# Substitutions in a minibinder against ribosomal protein bL21

The target was the bacterial large ribosomal subunit protein bL21.

Target sequence: MYAVIETGGKQHKVEKGMILSVDLLKEEVGKKITFDNVLLYVDGENVEVGQPYLSNVKVTAEIKDTVKSEKITILRFRRRKHSMRKSGHRAKHSQVEIKNIKLESK

Starting binder sequence: SEEEAEMRRIVGAMARALAELARRSPRRYRRTRRLKIRIIRLLAETTGFEGSPRAIYREALRDYLREVRERLAAQ

Co-folded model of the target and the binder:
Amino acid sequence: MYAVIETGGKQHKVEKGMILSVDLLKEEVGKKITFDNVLLYVDGENVEVGQPYLSNVKVTAEIKDTVKSEKITILRFRRRKHSMRKSGHRAKHSQVEIKNIKLESK
Amino acid sequence: SEEEAEMRRIVGAMARALAELARRSPRRYRRTRRLKIRIIRLLAETTGFEGSPRAIYREALRDYLREVRERLAAQ
């Protein structure tokens, strides 16, 4: 059983207990959140498809960590060497653990 | 394989939903169709499915439309 959610303009396949990186969320580590933009729900042979979103599926998660990305430095190779250490300019992500995926009756 | 069977179920459900949506709401159809392509690519990558998701979609839509015609002819 899993769902596909949309957050930060990106789509993620999620399962209960899964830990994944998403674009930075405003909530602090330890806070619980709900992803409302659910695109797909799959439970065995039961498939629910959003048009584009499902209103009857809720995905809850907990913020586990904030992670910095290191991928940006290659685009600025004409700079001096130490300029590659751009603290605070790196893309940031939240690590979240999926706590529950609930299909609600309508 | 199990991955292929699951992909066919999902793509089939998407094809059915998009066929219904195209009749009722062309604006939501275009947005939903675009998101569907992204979802299929995501699922293919995460499951290691190596087939052609677009070929599965065409087959599923063809099968769905055949089923609808058969159901209407039986009524």

All structures and changes in binding described here were predicted, not measured.

## Helices 1 and 2 against the target's strands and loops

In round 1, computed scoring placed L42S below the starting design, which served as the baseline. Leu42, on binder helix 2, had packed against the target strand carrying Gln11, His12 and Lys13. With serine, the complex could not be modelled reliably. A small polar side chain probably could not cover this stretch as leucine had, and Leu42 was kept.

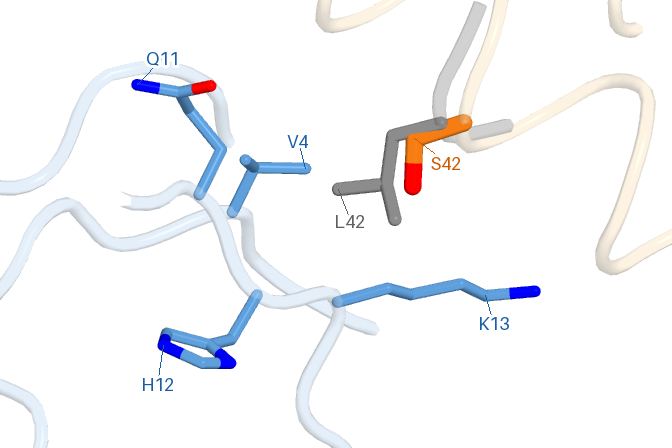
Close-up of L42S, with the old side chain in gray, the new one in orange, and target Val4, Gln11, His12 and Lys13 in blue. Dashes in these pictures mark polar contacts in a single prediction; only those that persist from model to model count as bonds in the text.

In simulations for round 2, the I10V variant bound about as favorably as the baseline. Ile10, on binder helix 1, had rested on a hydrophobic patch formed by target Leu40, Val42 and Val47. Valine, one carbon smaller, no longer reached Val47, and binder Met14 lost contact with target Leu40. The remaining branched, nonpolar packing apparently sufficed, but the substitution was not adopted.

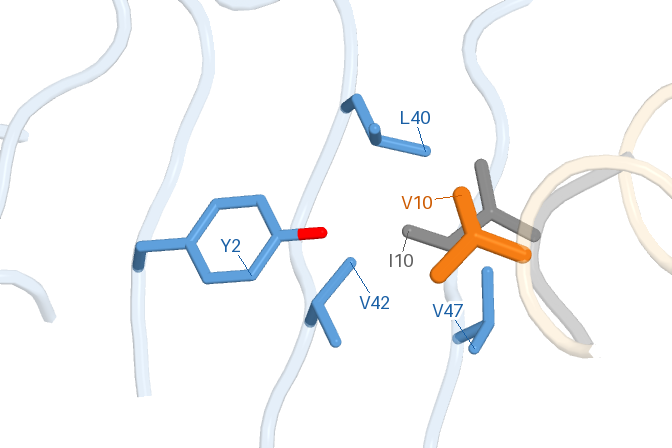
Binder substitution I10V beside target Tyr2, Leu40, Val42 and Val47.

Introducing R9L in round 3 was predicted to leave binding essentially intact. Arg9 of binder helix 1 had lain against Glu45 in a target loop, and leucine held that contact while adding target Val47. The extra hydrophobic packing may have offset the loss of a positive charge near the glutamate. Arg9 stayed.

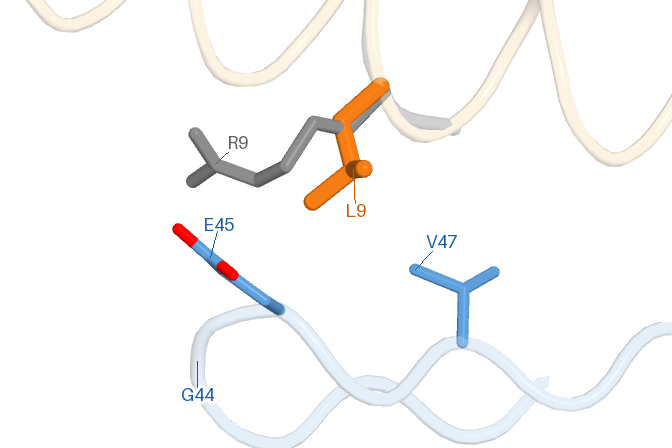
Binder substitution R9L with target Gly44, Glu45 and Val47.

With T32I in round 4, the modelled affinity stayed about where it was. Thr32 of binder helix 2 had touched target Pro52, and isoleucine extended this to Gln51. Nearby, binder Arg28 gained a hydrogen bond to the target Gln51 backbone, and binder Leu35 shifted from target Pro52 to Gln11. However, binder Arg31 lost its hydrogen bond to target Tyr53, and binder Arg38 came away from target Gln11. The gains and losses seemed to cancel, and Thr32 was retained.

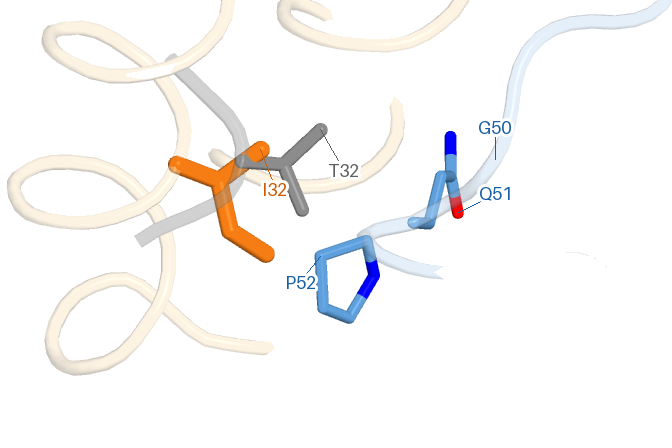
Binder substitution T32I next to target Gly50, Gln51 and Pro52.

Predicted affinity after M14R, in round 5, was reduced. Met14 of binder helix 1 had packed against target Leu40 and Val49, whereas the arginine variant yielded no dependable bound structure. These nonpolar residues probably offered nothing to compensate a charged group for leaving water. The substitution was discarded.

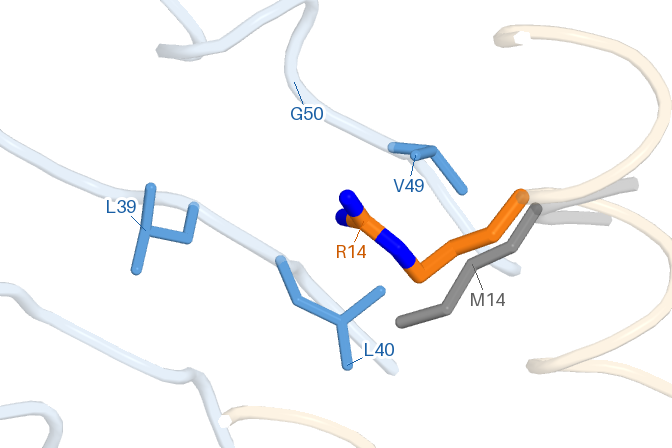
Binder substitution M14R with target Leu39, Leu40, Val49 and Gly50.

## Helix 1 along target Val47, Val49 and Gln51

Round 6 tested A13Q, which the calculations placed level with the baseline. Binder Ala13 had only grazed target Val47 and Val49. Glutamine made fuller contact with Val47, and binder Arg9 gained a hydrogen bond to the backbone of target Gly44. These additions brought no clear predicted benefit, and Ala13 remained.

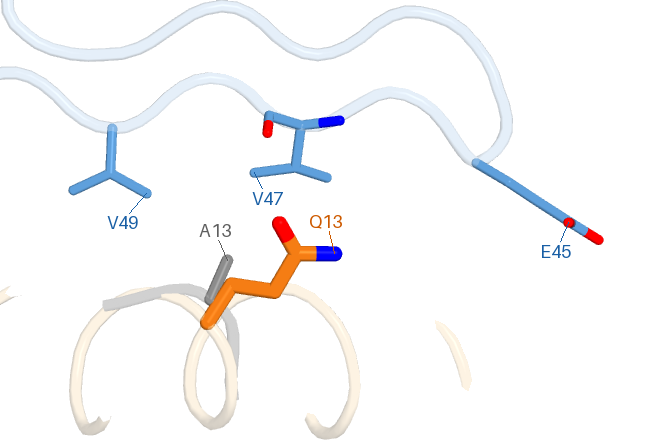
Binder substitution A13Q near target Glu45, Val47 and Val49.

In round 7, the simulated I10F variant bound far less favorably than the baseline. Binder Ile10 had fitted against target Leu40, Val42 and Val47, but with phenylalanine the binder could not be placed with any certainty. Since valine had been tolerated, the likely problem was the bulk and rigidity of the aromatic ring. Ile10 was kept.

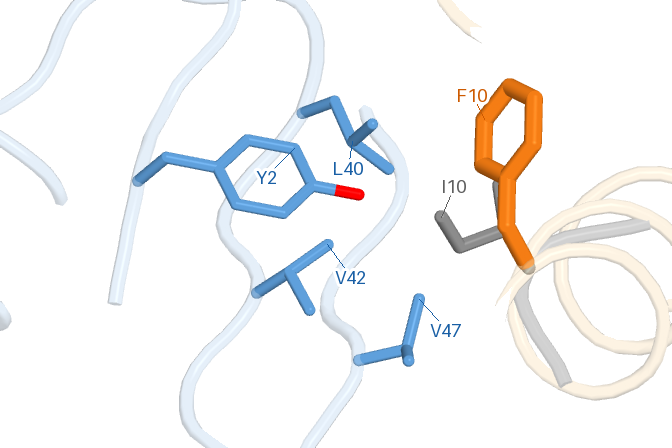
Binder substitution I10F among target Tyr2, Leu40, Val42 and Val47.

Introducing A17T in round 8 was predicted to raise binding. Binder Ala17 had been linked to target Gln51 by a backbone hydrogen bond. Threonine instead packed against both Val49 and Gln51 of the target, and binder Arg28 gained a hydrogen bond to the Gln51 backbone. A compact side chain bearing a methyl and a hydroxyl plausibly suited this junction of a nonpolar strand residue and a polar loop residue. The A17T design became the baseline.

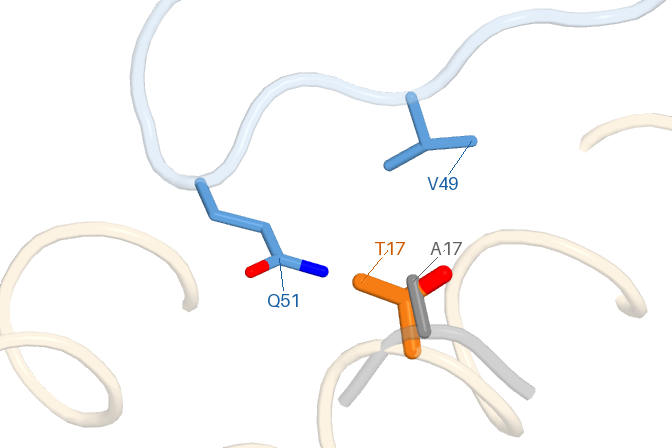
Binder substitution A17T facing target Val49 and Gln51.

With T17K in round 9, the computed affinity fell. Like threonine, lysine contacted target Val49 and Gln51, and it also formed a backbone hydrogen bond with Gln51. However, binder Arg28 lost its bond to the Gln51 backbone, and binder Arg31 no longer rested on target Pro52. A long, charged side chain may have been harder to accommodate here than a small, neutral one. Thr17 was retained.

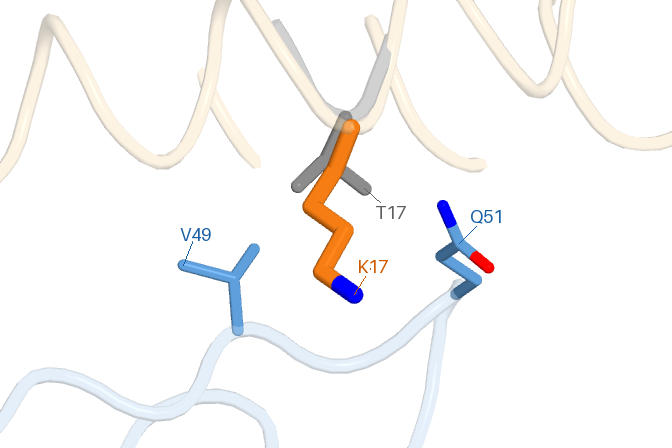
Binder substitution T17K with target Val49 and Gln51.

## The hydrophobic surface around target Leu40 and Val49

In round 10, computed scoring placed K36M above the baseline. Lys36 of binder helix 2 had packed against target Val49 and donated a hydrogen bond to the backbone of target Leu39. Methionine kept the packing but gave up the bond, and binder Arg31 lost contact with target Pro52. The contacts alone did not explain the gain, although removing a charge from a nonpolar surface may have been worth more than the hydrogen bond. K36M joined A17T in the baseline.

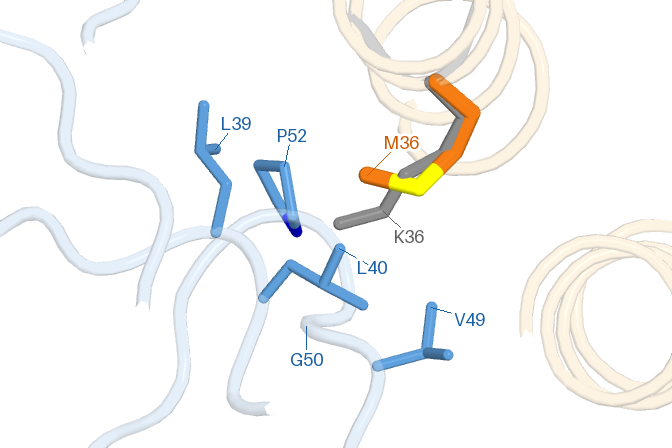
Binder substitution K36M with target Leu39, Leu40, Val49, Gly50 and Pro52.

In simulations for round 11, the A13G variant bound about as well as the baseline. Binder Ala13 by then sat against target Val47, whereas glycine only brushed target Val49. Binder Met36 lost its contact with Val49, and binder Arg31 regained target Pro52. Together with A13Q, this suggested that side-chain size mattered little at position 13. The baseline was unchanged.

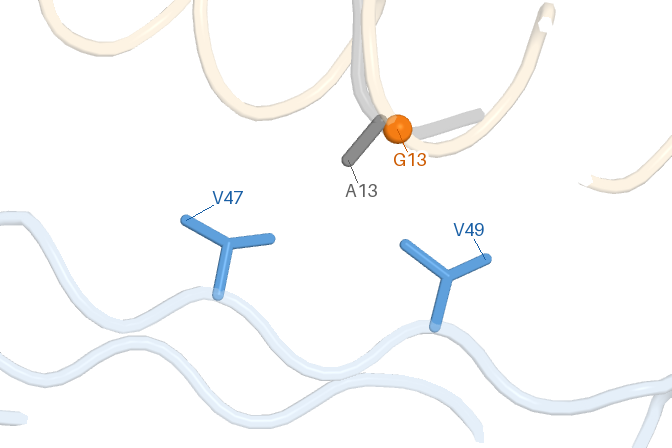
Binder substitution A13G beside target Val47 and Val49.

Introducing M14K in round 12 was predicted to lower binding sharply. Binder Met14 contacted target Val49 in this baseline, and so did lysine, while binder Arg31 gained contact with target Pro52. Nothing in these contacts accounted for so large a drop. As with M14R, the probable cost lay in holding a positive charge against hydrophobic side chains. Met14 was kept.

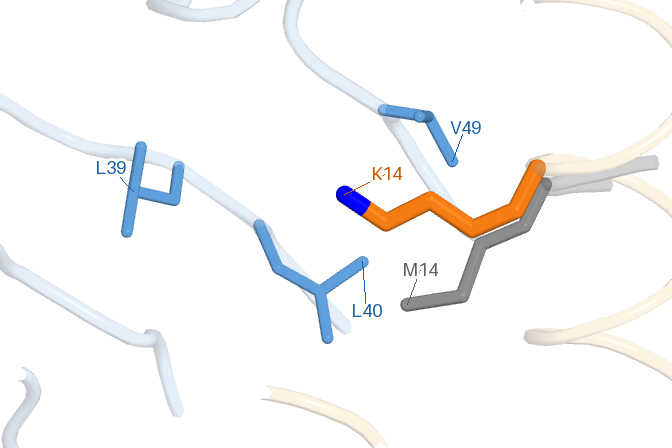
Binder substitution M14K near target Leu39, Leu40 and Val49.

With T17S in round 13, the expected affinity held roughly steady. Binder Thr17 had packed against target Val49 and Gln51. Serine preserved the Val49 contact and engaged Gln51 through backbone and side-chain hydrogen bonds, while binder Thr32 gained packing against Gln51. These interactions apparently made up for the missing methyl group, but Thr17 stayed in the baseline.

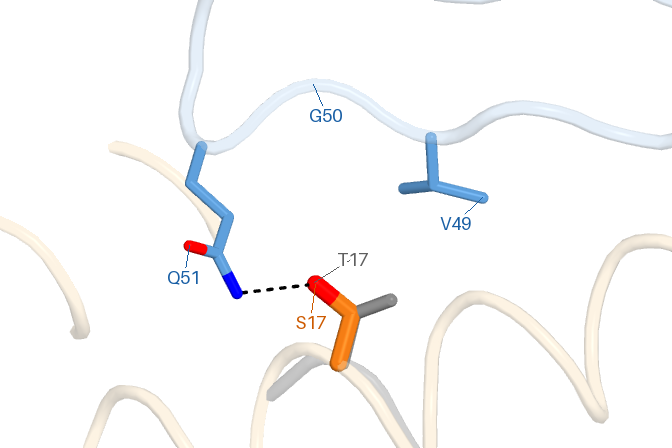
Binder substitution T17S alongside target Val49, Gly50 and Gln51.

Modelled affinity after I10M, in round 14, was reduced. Where binder Ile10 had spanned target Leu40, Val42 and Val47, methionine met only Leu40. Packing was also lost between binder Glu6 and target Tyr2, and between binder Leu42 and target Lys13. Taken with the valine and phenylalanine variants, this pointed to a site that needed a compact, β-branched shape as well as hydrophobicity. The substitution was dropped.

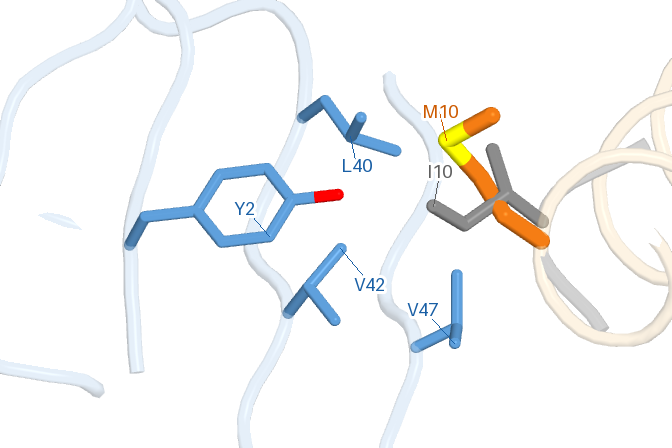
Binder substitution I10M with target Tyr2, Leu40, Val42 and Val47.

## Helix 2 near target Gln11, and the periphery

Round 15 tested I39A, which the calculations placed above the baseline. Ile39 of binder helix 2 had packed against target Val4 and Leu39. Alanine gave up that packing and formed a backbone hydrogen bond with target Gln11. Binder Leu35 also gained a backbone hydrogen bond with Gln11 and came against target Leu39, while binder Arg9 bonded to the backbone of target Gly44. Contacts were lost between binder Met14 and target Val49, and between binder Arg38 and target Gln11. The smaller side chain may have let the helix settle closer to the strand. I39A was carried forward with A17T/K36M.

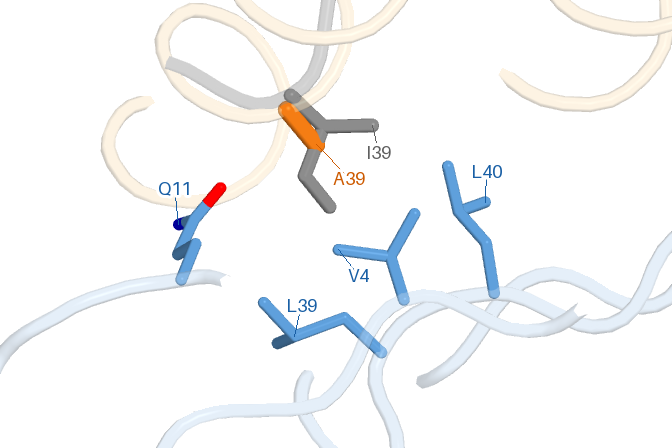
Binder substitution I39A with target Val4, Gln11, Leu39 and Leu40.

In round 16, the simulated I56L variant bound about as favorably as the baseline. Position 56 lay on binder helix 3, and neither residue made lasting contact with the target. An exchange of similar nonpolar side chains away from the interface presumably disturbed little, and Ile56 remained.

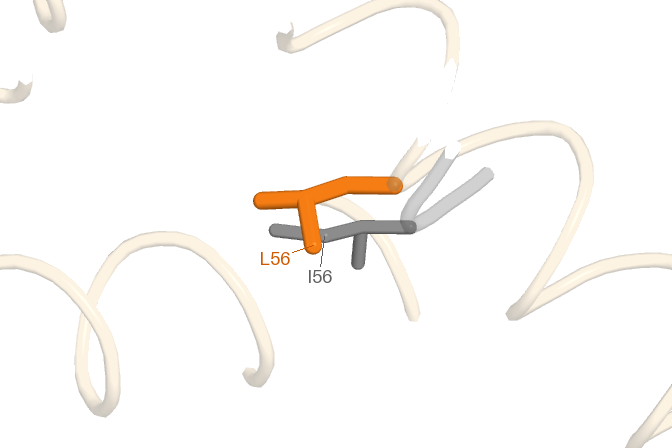
Binder substitution I56L, with no target residue near enough to be drawn.

Introducing R31Q in round 17 was predicted to leave binding much as it was. Arg31 of binder helix 2 had formed a hydrogen bond with target Tyr53, and glutamine leaned on the adjacent Pro52 instead. One interaction with this loop appeared to stand in for the other. Arg31 was retained.

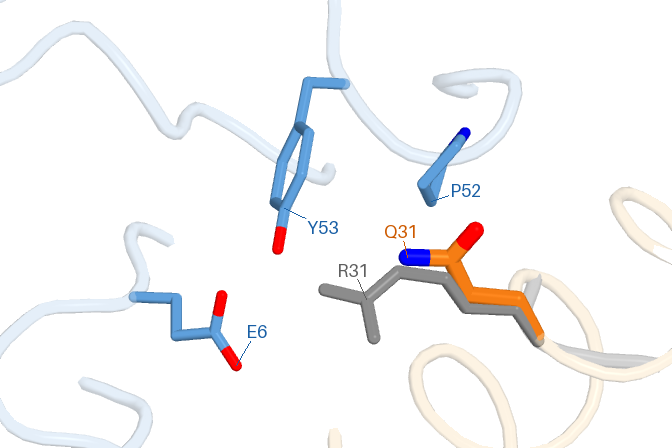
Binder substitution R31Q near target Glu6, Pro52 and Tyr53.

With A44L in round 18, the computed affinity rose. Neither alanine nor leucine at this position on binder helix 2 touched the target consistently. Elsewhere, binder Met14 regained target Leu40 and Val49, while binder Leu43 lost contact with target Val4. The effect was probably indirect, perhaps through altered packing among the binder's own helices, although the contacts did not establish this. A44L entered the baseline.

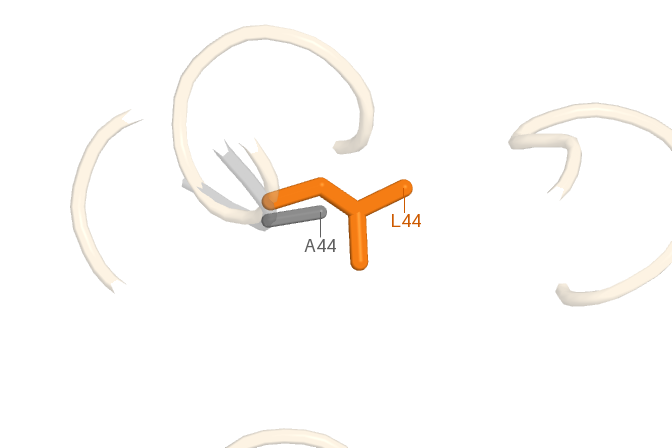
Binder substitution A44L, with no target residue close enough to appear.

## The resulting design and the preferences of bL21

The best design overall carried A17T/K36M/I39A/A44L. It was predicted to bind far better than the starting design, and its interface was modelled with confidence.

Final binder sequence: SEEEAEMRRIVGAMARTLAELARRSPRRYRRTRRLMIRAIRLLLETTGFEGSPRAIYREALRDYLREVRERLAAQ

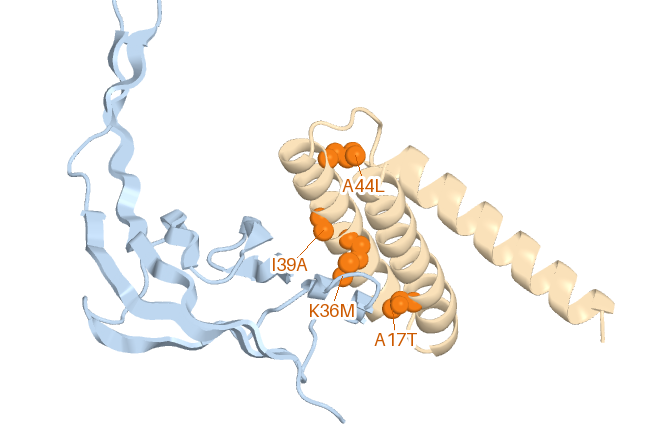
The whole final complex, with the target in pale blue, the binder in pale orange and the side chains that differ from the start as orange spheres.

The predictions favored uncharged, well-fitted side chains over the target's hydrophobic strands. Binder Ile10 covered target Leu40, Val42 and Val47, and valine was the only tolerated replacement among those tried. Binder Met14 lay on target Leu40 and Val49, and binder Met36 on target Leu39, Val49 and Gly50, with methionine preferred to lysine at both positions. Binder Leu42 covered target Val4 and Gln11 to Lys13, and appeared to need its nonpolar bulk. Binder Glu6, Leu43 and Thr46 added contacts around target Tyr2 and Lys13, but were never varied.

Near the target's glutamines, the predictions favored small residues: threonine or serine at binder position 17, beside target Val49 and Gln51, and alanine at binder position 39, beside target Gln11. Leucine was preferred to alanine at binder position 44 despite making no steady target contact, while binder positions 9, 13, 31, 32 and 56 were indifferent to the substitutions tried.

The changes to avoid in the binder, according to the predictions, were a positive charge at position 14, 17 or 36, phenylalanine or methionine at position 10, and serine at position 42. Additional contacts did not by themselves improve computed binding, which seemed to depend more on matching each side chain's size, shape and charge to the target surface beneath it.